User: A loop tyrosine sits in the binding site on this target, a bacterial MmcQ/YjbR family DNA-binding protein.

Target: MTASRKGLTFEDIRRIALSFPGVEEGTSYGTPAFRVSRKFITRLHDEGEAMVMRMPFEEREMLMAREPETYFITDHYRDYPTVLVRISAVAEPVFRTLFERNWRAAAAKKHLKEFDGV

Starting 94-residue minibinder: SILELMKWLAEKIPELMHKIVLESSKISYEEGVKIIENLIKEIEKVNPELAERAKKDLAKARKETKDIKKVAQKLAPVMDYIVPWLEKEIEKLQ

How do they meet?

Expert: That tyrosine, target Tyr29, lies against binder helices 1 and 4, while helices 3 and 4 cover target His76 and Tyr80. All structures and binding effects here are computed rather than measured, and may be mistaken. Each variant is made from and compared with the template, the best design so far.

User: Binder Val21 and Ala76 both rest against target Tyr29. Is V21L/A76G worse at binding than the template?

Expert: Yes, it is predicted to be far worse, with no reliable binding position. Either change could spoil the fit around the ring.

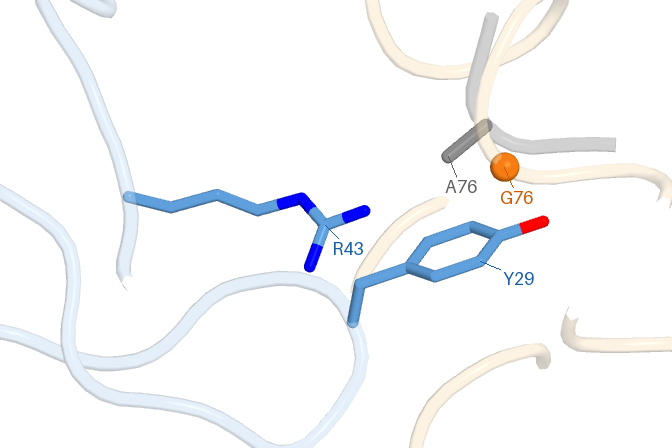
A76G with target Tyr29 and Arg43, showing the old side chain gray, the new one orange and target residues blue. The close-ups each come from a single predicted structure, whose polar contacts are dashed; the discussion ignores those that don't recur across predictions.

User: Binder Gln73, on helix 4, hydrogen-bonds to target Tyr29's backbone and touches Asp46. Does Q73R bind less or more avidly?

Expert: About equally, by prediction. Arginine keeps those contacts and adds a salt bridge to Asp46, perhaps offset by binder Lys60 losing contact with target His76.

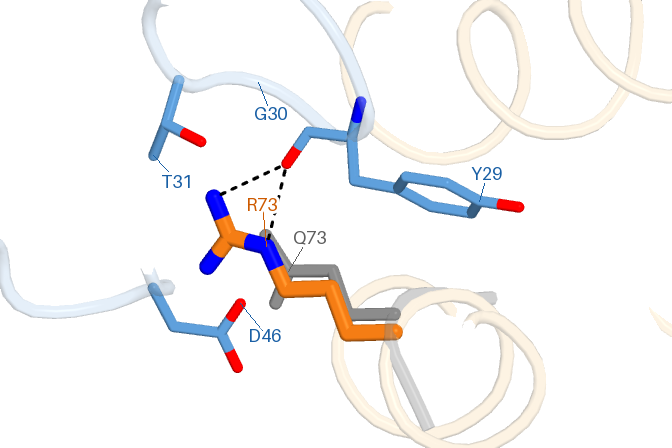
Q73R with target Tyr29 and Asp46.

User: Binder Val21 meets target Tyr29, and binder Glu91 grazes target Lys39. Does binding get worse or better with V21Q/E91Q?

Expert: Much worse, most likely, and no convincing complex emerges. A polar amide may suit the ring poorly, though neither change is isolated.

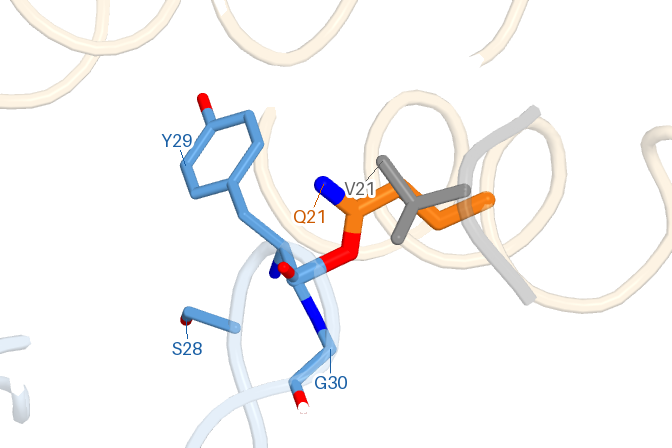
V21Q with target Ser28, Tyr29 and Gly30.

User: Binder Arg53 skims target Asp79 and Tyr80, while binder Pro77 nestles among target His76, Tyr77 and Tyr80. Does R53M/P77L reduce binding?

Expert: Yes, predicted binding falls sharply, leaving the binder's placement uncertain. Leucine may crowd those rings, but both changes could contribute.

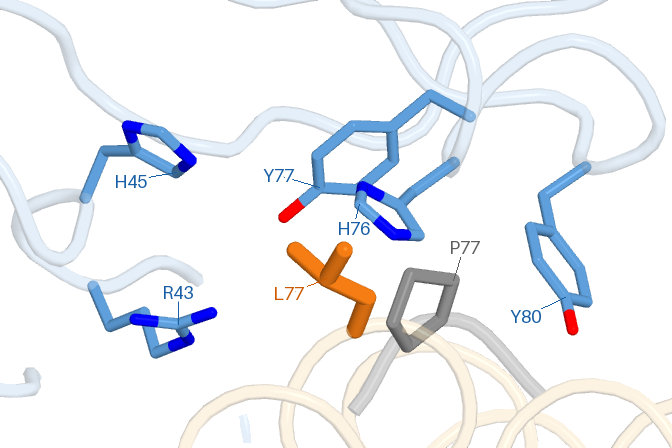
P77L with target His76, Tyr77 and Tyr80.

User: Would R53I/P77Y, at those same positions, make the binder better?

Expert: Probably not; it looks far worse and has no dependable fit. Tyrosine could be too bulky for proline's niche, although the Arg53 change clouds the cause.

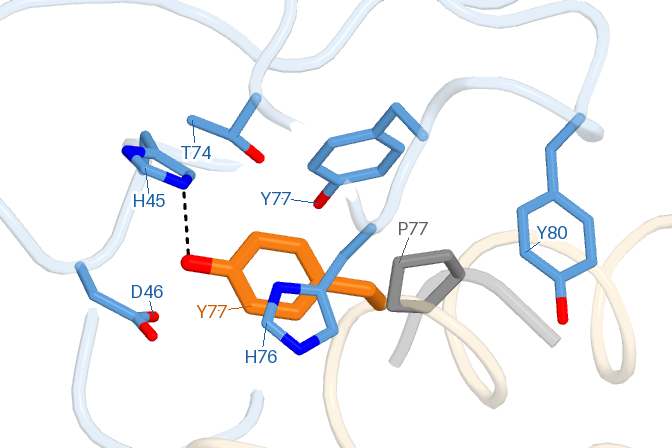
P77Y with target His76, Tyr77 and Tyr80.

User: Binder Asp57, on helix 3, hydrogen-bonds to target Tyr80. Is D57F worse than the template?

Expert: Yes, far worse in the prediction, without a settled binding position. Phenylalanine cannot make that hydrogen bond, and its bulk may also interfere.

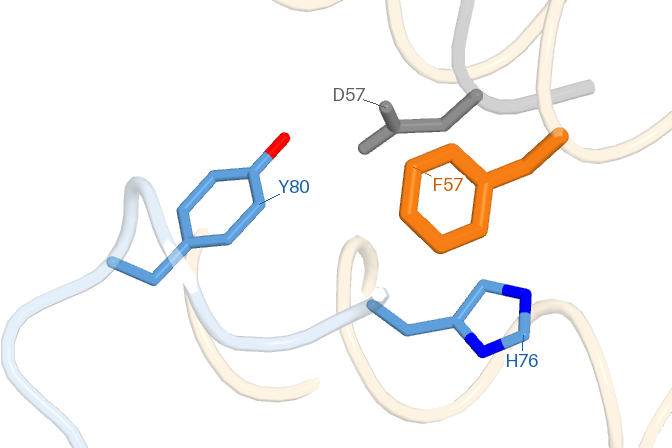
D57F with target His76 and Tyr80.

User: Binder Ala72, on helix 4, only brushes target Tyr29. Does A72D bind less or more avidly?

Expert: Less avidly, as modelled. The contact stays marginal and explains little; a charge beside the ring may be unwelcome.

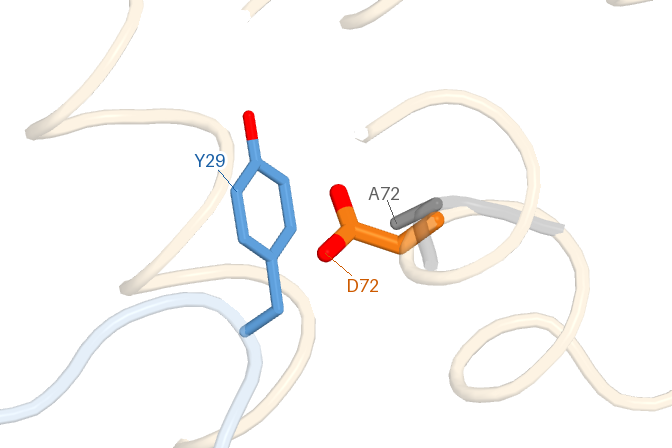
A72D with target Tyr29.

User: Binder Ala76 touches target Tyr29, and binder Tyr81 lies across target Tyr80 and Pro81. Does binding get worse or better with A76D/Y81W?

Expert: Far worse, most likely, with no trustworthy arrangement. A buried charge, an oversized ring or both could be responsible.

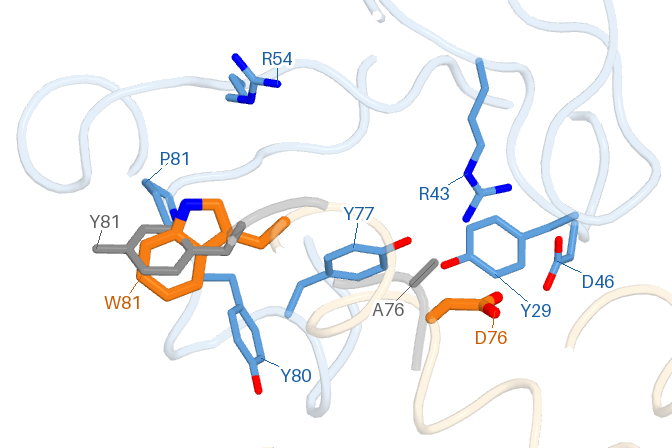
A76D/Y81W with target Tyr29, Tyr80 and Pro81.

User: Does Y81L, replacing only that binder tyrosine, reduce binding?

Expert: Yes, it is expected to. Leucine keeps target Tyr80 but loses Pro81, and new contacts from binder Arg53 to target Asp79 and Tyr80 apparently cannot compensate. Tyrosine's broad ring probably covers this patch better.

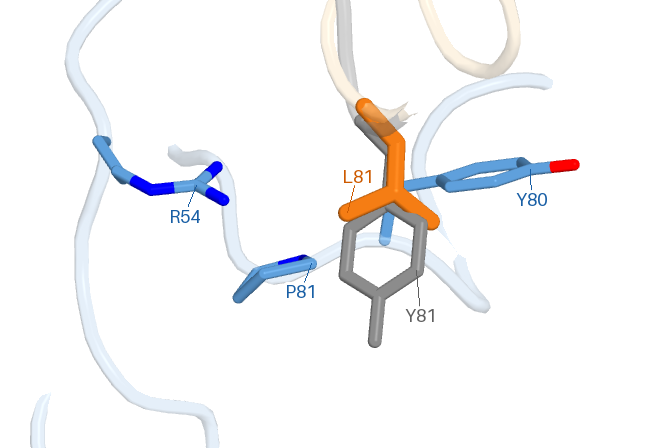
Y81L with target Tyr80 and Pro81.

User: Would A76R, lengthening the binder side chain against target Tyr29, make the binder better?

Expert: Probably not; it looks much worse. Arginine hydrogen-bonds to target Ser28 and pairs with Asp46, but approaches the positive Arg43, while binder His18 loses target Thr27. Repulsion and crowding plausibly outweigh the gains.

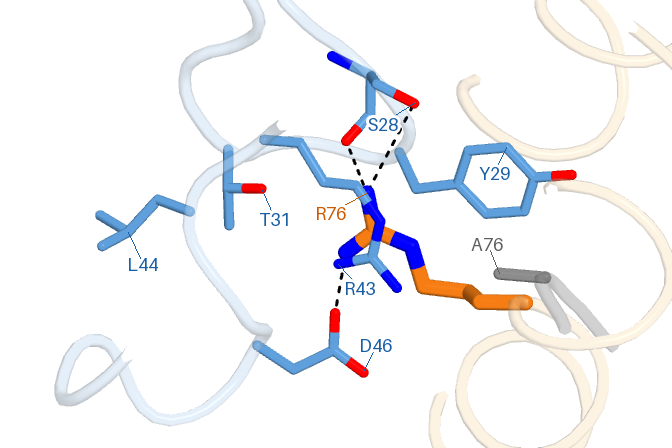
A76R with target Ser28, Tyr29, Arg43 and Asp46.

User: Is P77L alone, replacing the binder proline among the target's three rings, worse than the template?

Expert: Yes, far worse by prediction, again with no credible complex. This change needs no help from R53M to do damage, suggesting that the niche requires proline's compact shape.

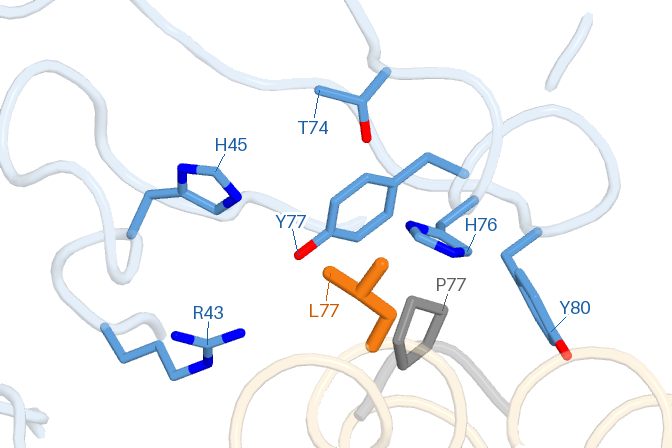
P77L with target His76, Tyr77 and Tyr80.

User: Binder Glu64 hydrogen-bonds to target His76 near the similarly charged Asp75, and binder Glu91 grazes target Lys39. Does E64A/E91S bind less or more avidly?

Expert: Much less avidly, as computed. Alanine makes no lasting contact, while serine still grazes Lys39. The lost hydrogen bond is the likelier cause, though the changes come together.

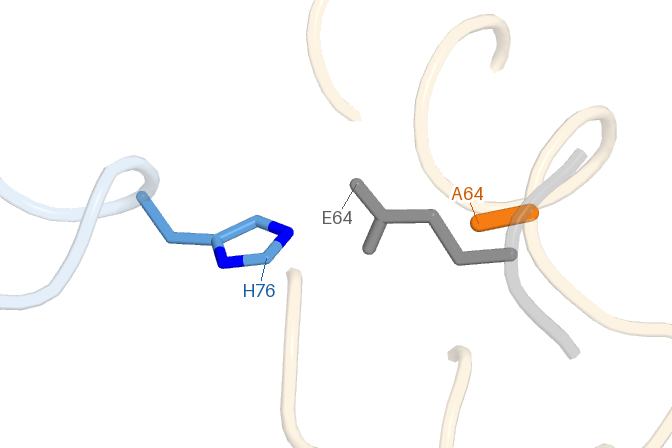
E64A with target His76.

User: Binder Ser25, in a loop, has no stable target contact, while binder Gln73 meets target Tyr29 and Asp46. Does binding get worse or better with S25D/Q73R?

Expert: Better, most likely, and both changes enter the template. Arginine adds a salt bridge to target Asp46 and leans on Tyr29, and binder His18 gains a hydrogen bond to target Gly30's backbone. Since Q73R alone is neutral, binder Asp25 seems to matter, by itself or in combination, though it makes no lasting contact that explains why.

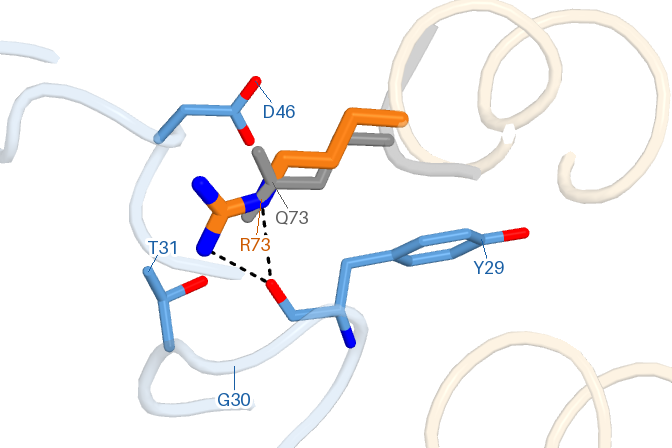
Q73R with target Tyr29, Gly30 and Asp46.

User: Binder Ala72 brushes target Tyr29, and binder Tyr81 covers target Tyr80 and Pro81. Does A72L/Y81M reduce binding?

Expert: Yes, predicted binding drops steeply, and no clear placement remains. Losing the aromatic ring may hurt, as with Y81L, but A72L could share the blame.

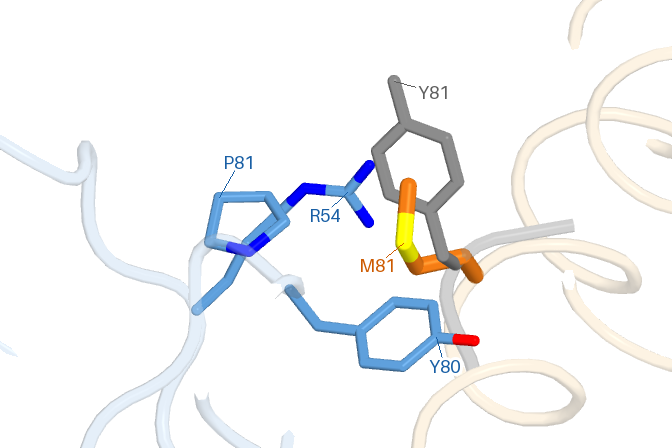
Y81M with target Tyr80 and Pro81.

User: Would A76L, swapping the alanine against target Tyr29 for a larger nonpolar residue, make the binder better?

Expert: Probably not; it looks far worse. Leucine still meets Tyr29 and binder Leu22 reaches target Gly30, but binder His18 loses its hydrogen bonds to target Thr27 and Tyr29. As with arginine, extra bulk seems to dislodge helix 1.

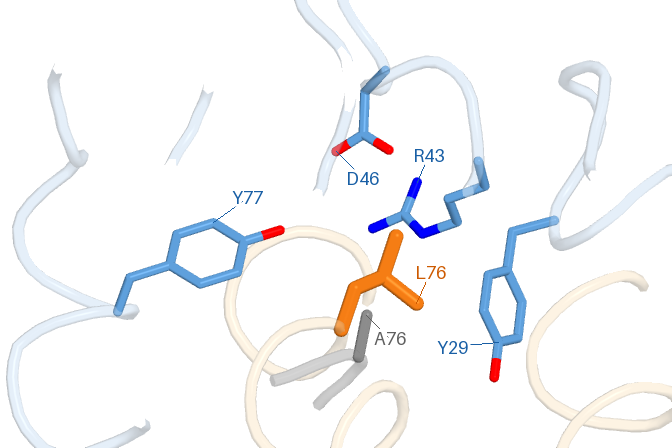
A76L with target Tyr29, Arg43 and Asp46.

User: Binder Pro84, on helix 4, scarcely reaches target Arg54. Is P84E worse at binding than the template?

Expert: No, it is predicted to be better, and becomes the template. Glutamate lies along Arg54 and forms a salt bridge, although binder Asp80 loses its own to target Arg43. Closer contact, charge pairing or a more regular helix could each help.

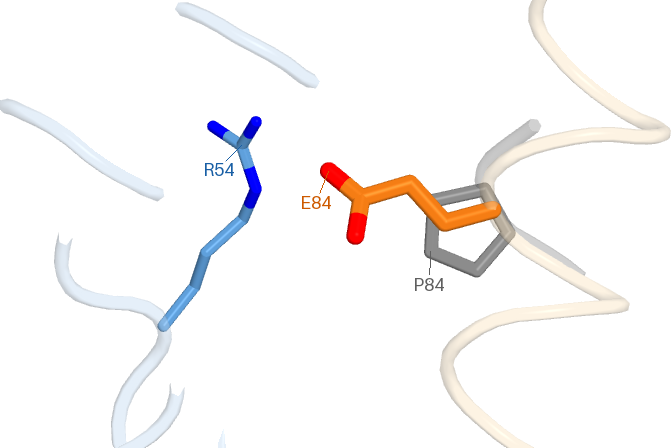
P84E with target Arg54.

User: Binder Asp80, also on helix 4, lightly touches target Tyr29. Does D80E bind less or more avidly?

Expert: About equally, as modelled, so the template keeps aspartate. The longer glutamate pairs with target Arg43 and hydrogen-bonds to target Tyr77, but binder His18 loses its bonds to the target backbone at Tyr29 and Gly30. These effects may cancel.

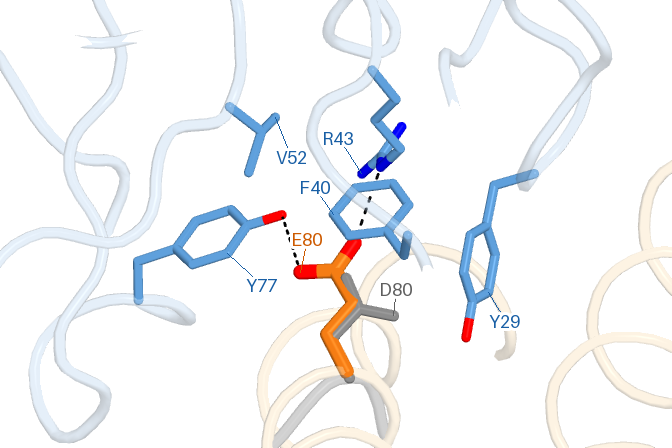
D80E with target Tyr29, Arg43 and Tyr77.

User: Binder Glu84 now pairs with target Arg54. Does binding get worse or better with E84W?

Expert: Most likely neither, so glutamate stays. Tryptophan rests against Arg54 without a salt bridge, suggesting that reaching the arginine, or replacing proline, matters more than carrying a charge.

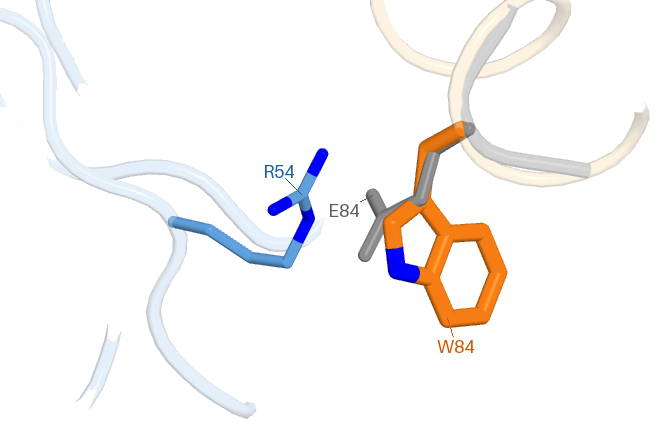
E84W with target Arg54.

User: Binder His18, on helix 1, touches target Thr27 and Ser28, and hydrogen-bonds to Thr27 and the backbone of Tyr29 and Gly30. Would H18E make the binder better?

Expert: Probably, yes, and it joins the template. The contacts are unchanged, so they do not explain the gain; charged glutamate may simply accept stronger hydrogen bonds.

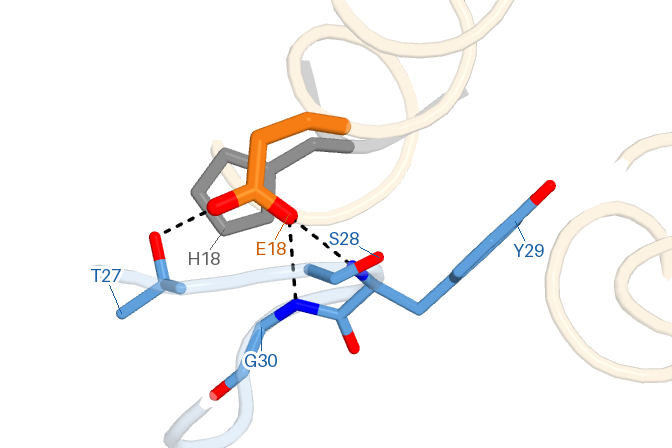
H18E with target Thr27, Ser28, Tyr29 and Gly30.

User: Which design is best overall?

Expert: The one carrying H18E/S25D/Q73R/P84E, which is predicted to bind far better than the start, with a confidently modelled interface.

Its sequence: SILELMKWLAEKIPELMEKIVLESDKISYEEGVKIIENLIKEIEKVNPELAERAKKDLAKARKETKDIKKVARKLAPVMDYIVEWLEKEIEKLQ

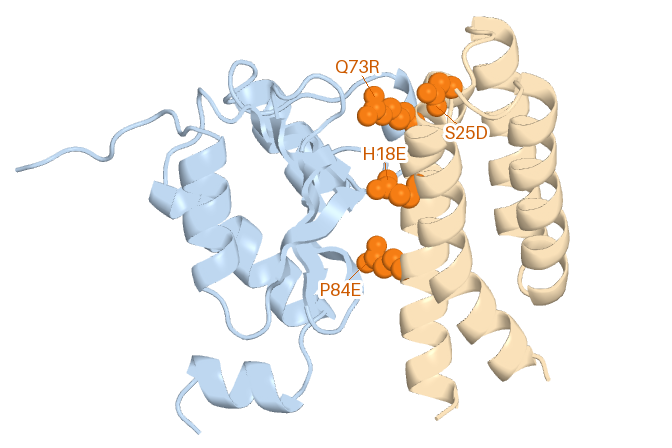
The final complex, with the target pale blue, the binder pale orange and side chains that differ from the start as orange spheres.

User: What does this target want from a binder?

Expert: The predictions favor a close fit around two aromatic patches. At target Tyr29, they favor nonpolar binder Met17 and Val21 with a small Ala76, plus Glu18 to hydrogen-bond along the loop. At target His76, Tyr77 and Tyr80, they favor a compact binder Pro77, flanked by Val78 and an aromatic Tyr81, with hydrogen bonds from Asp57 and Glu64.

Around these patches, they favor binder Arg73 facing target Asp46 when binder Asp25 accompanies it, and glutamate or tryptophan at binder position 84 against target Arg54. They argue against enlarging binder Ala76 or Pro77, putting aspartate at 72, removing the ring at 81, or giving up the hydrogen bonds at 57 and probably 64. Extra contacts bring no predicted benefit when they cost binder position 18 its hold on the target loop.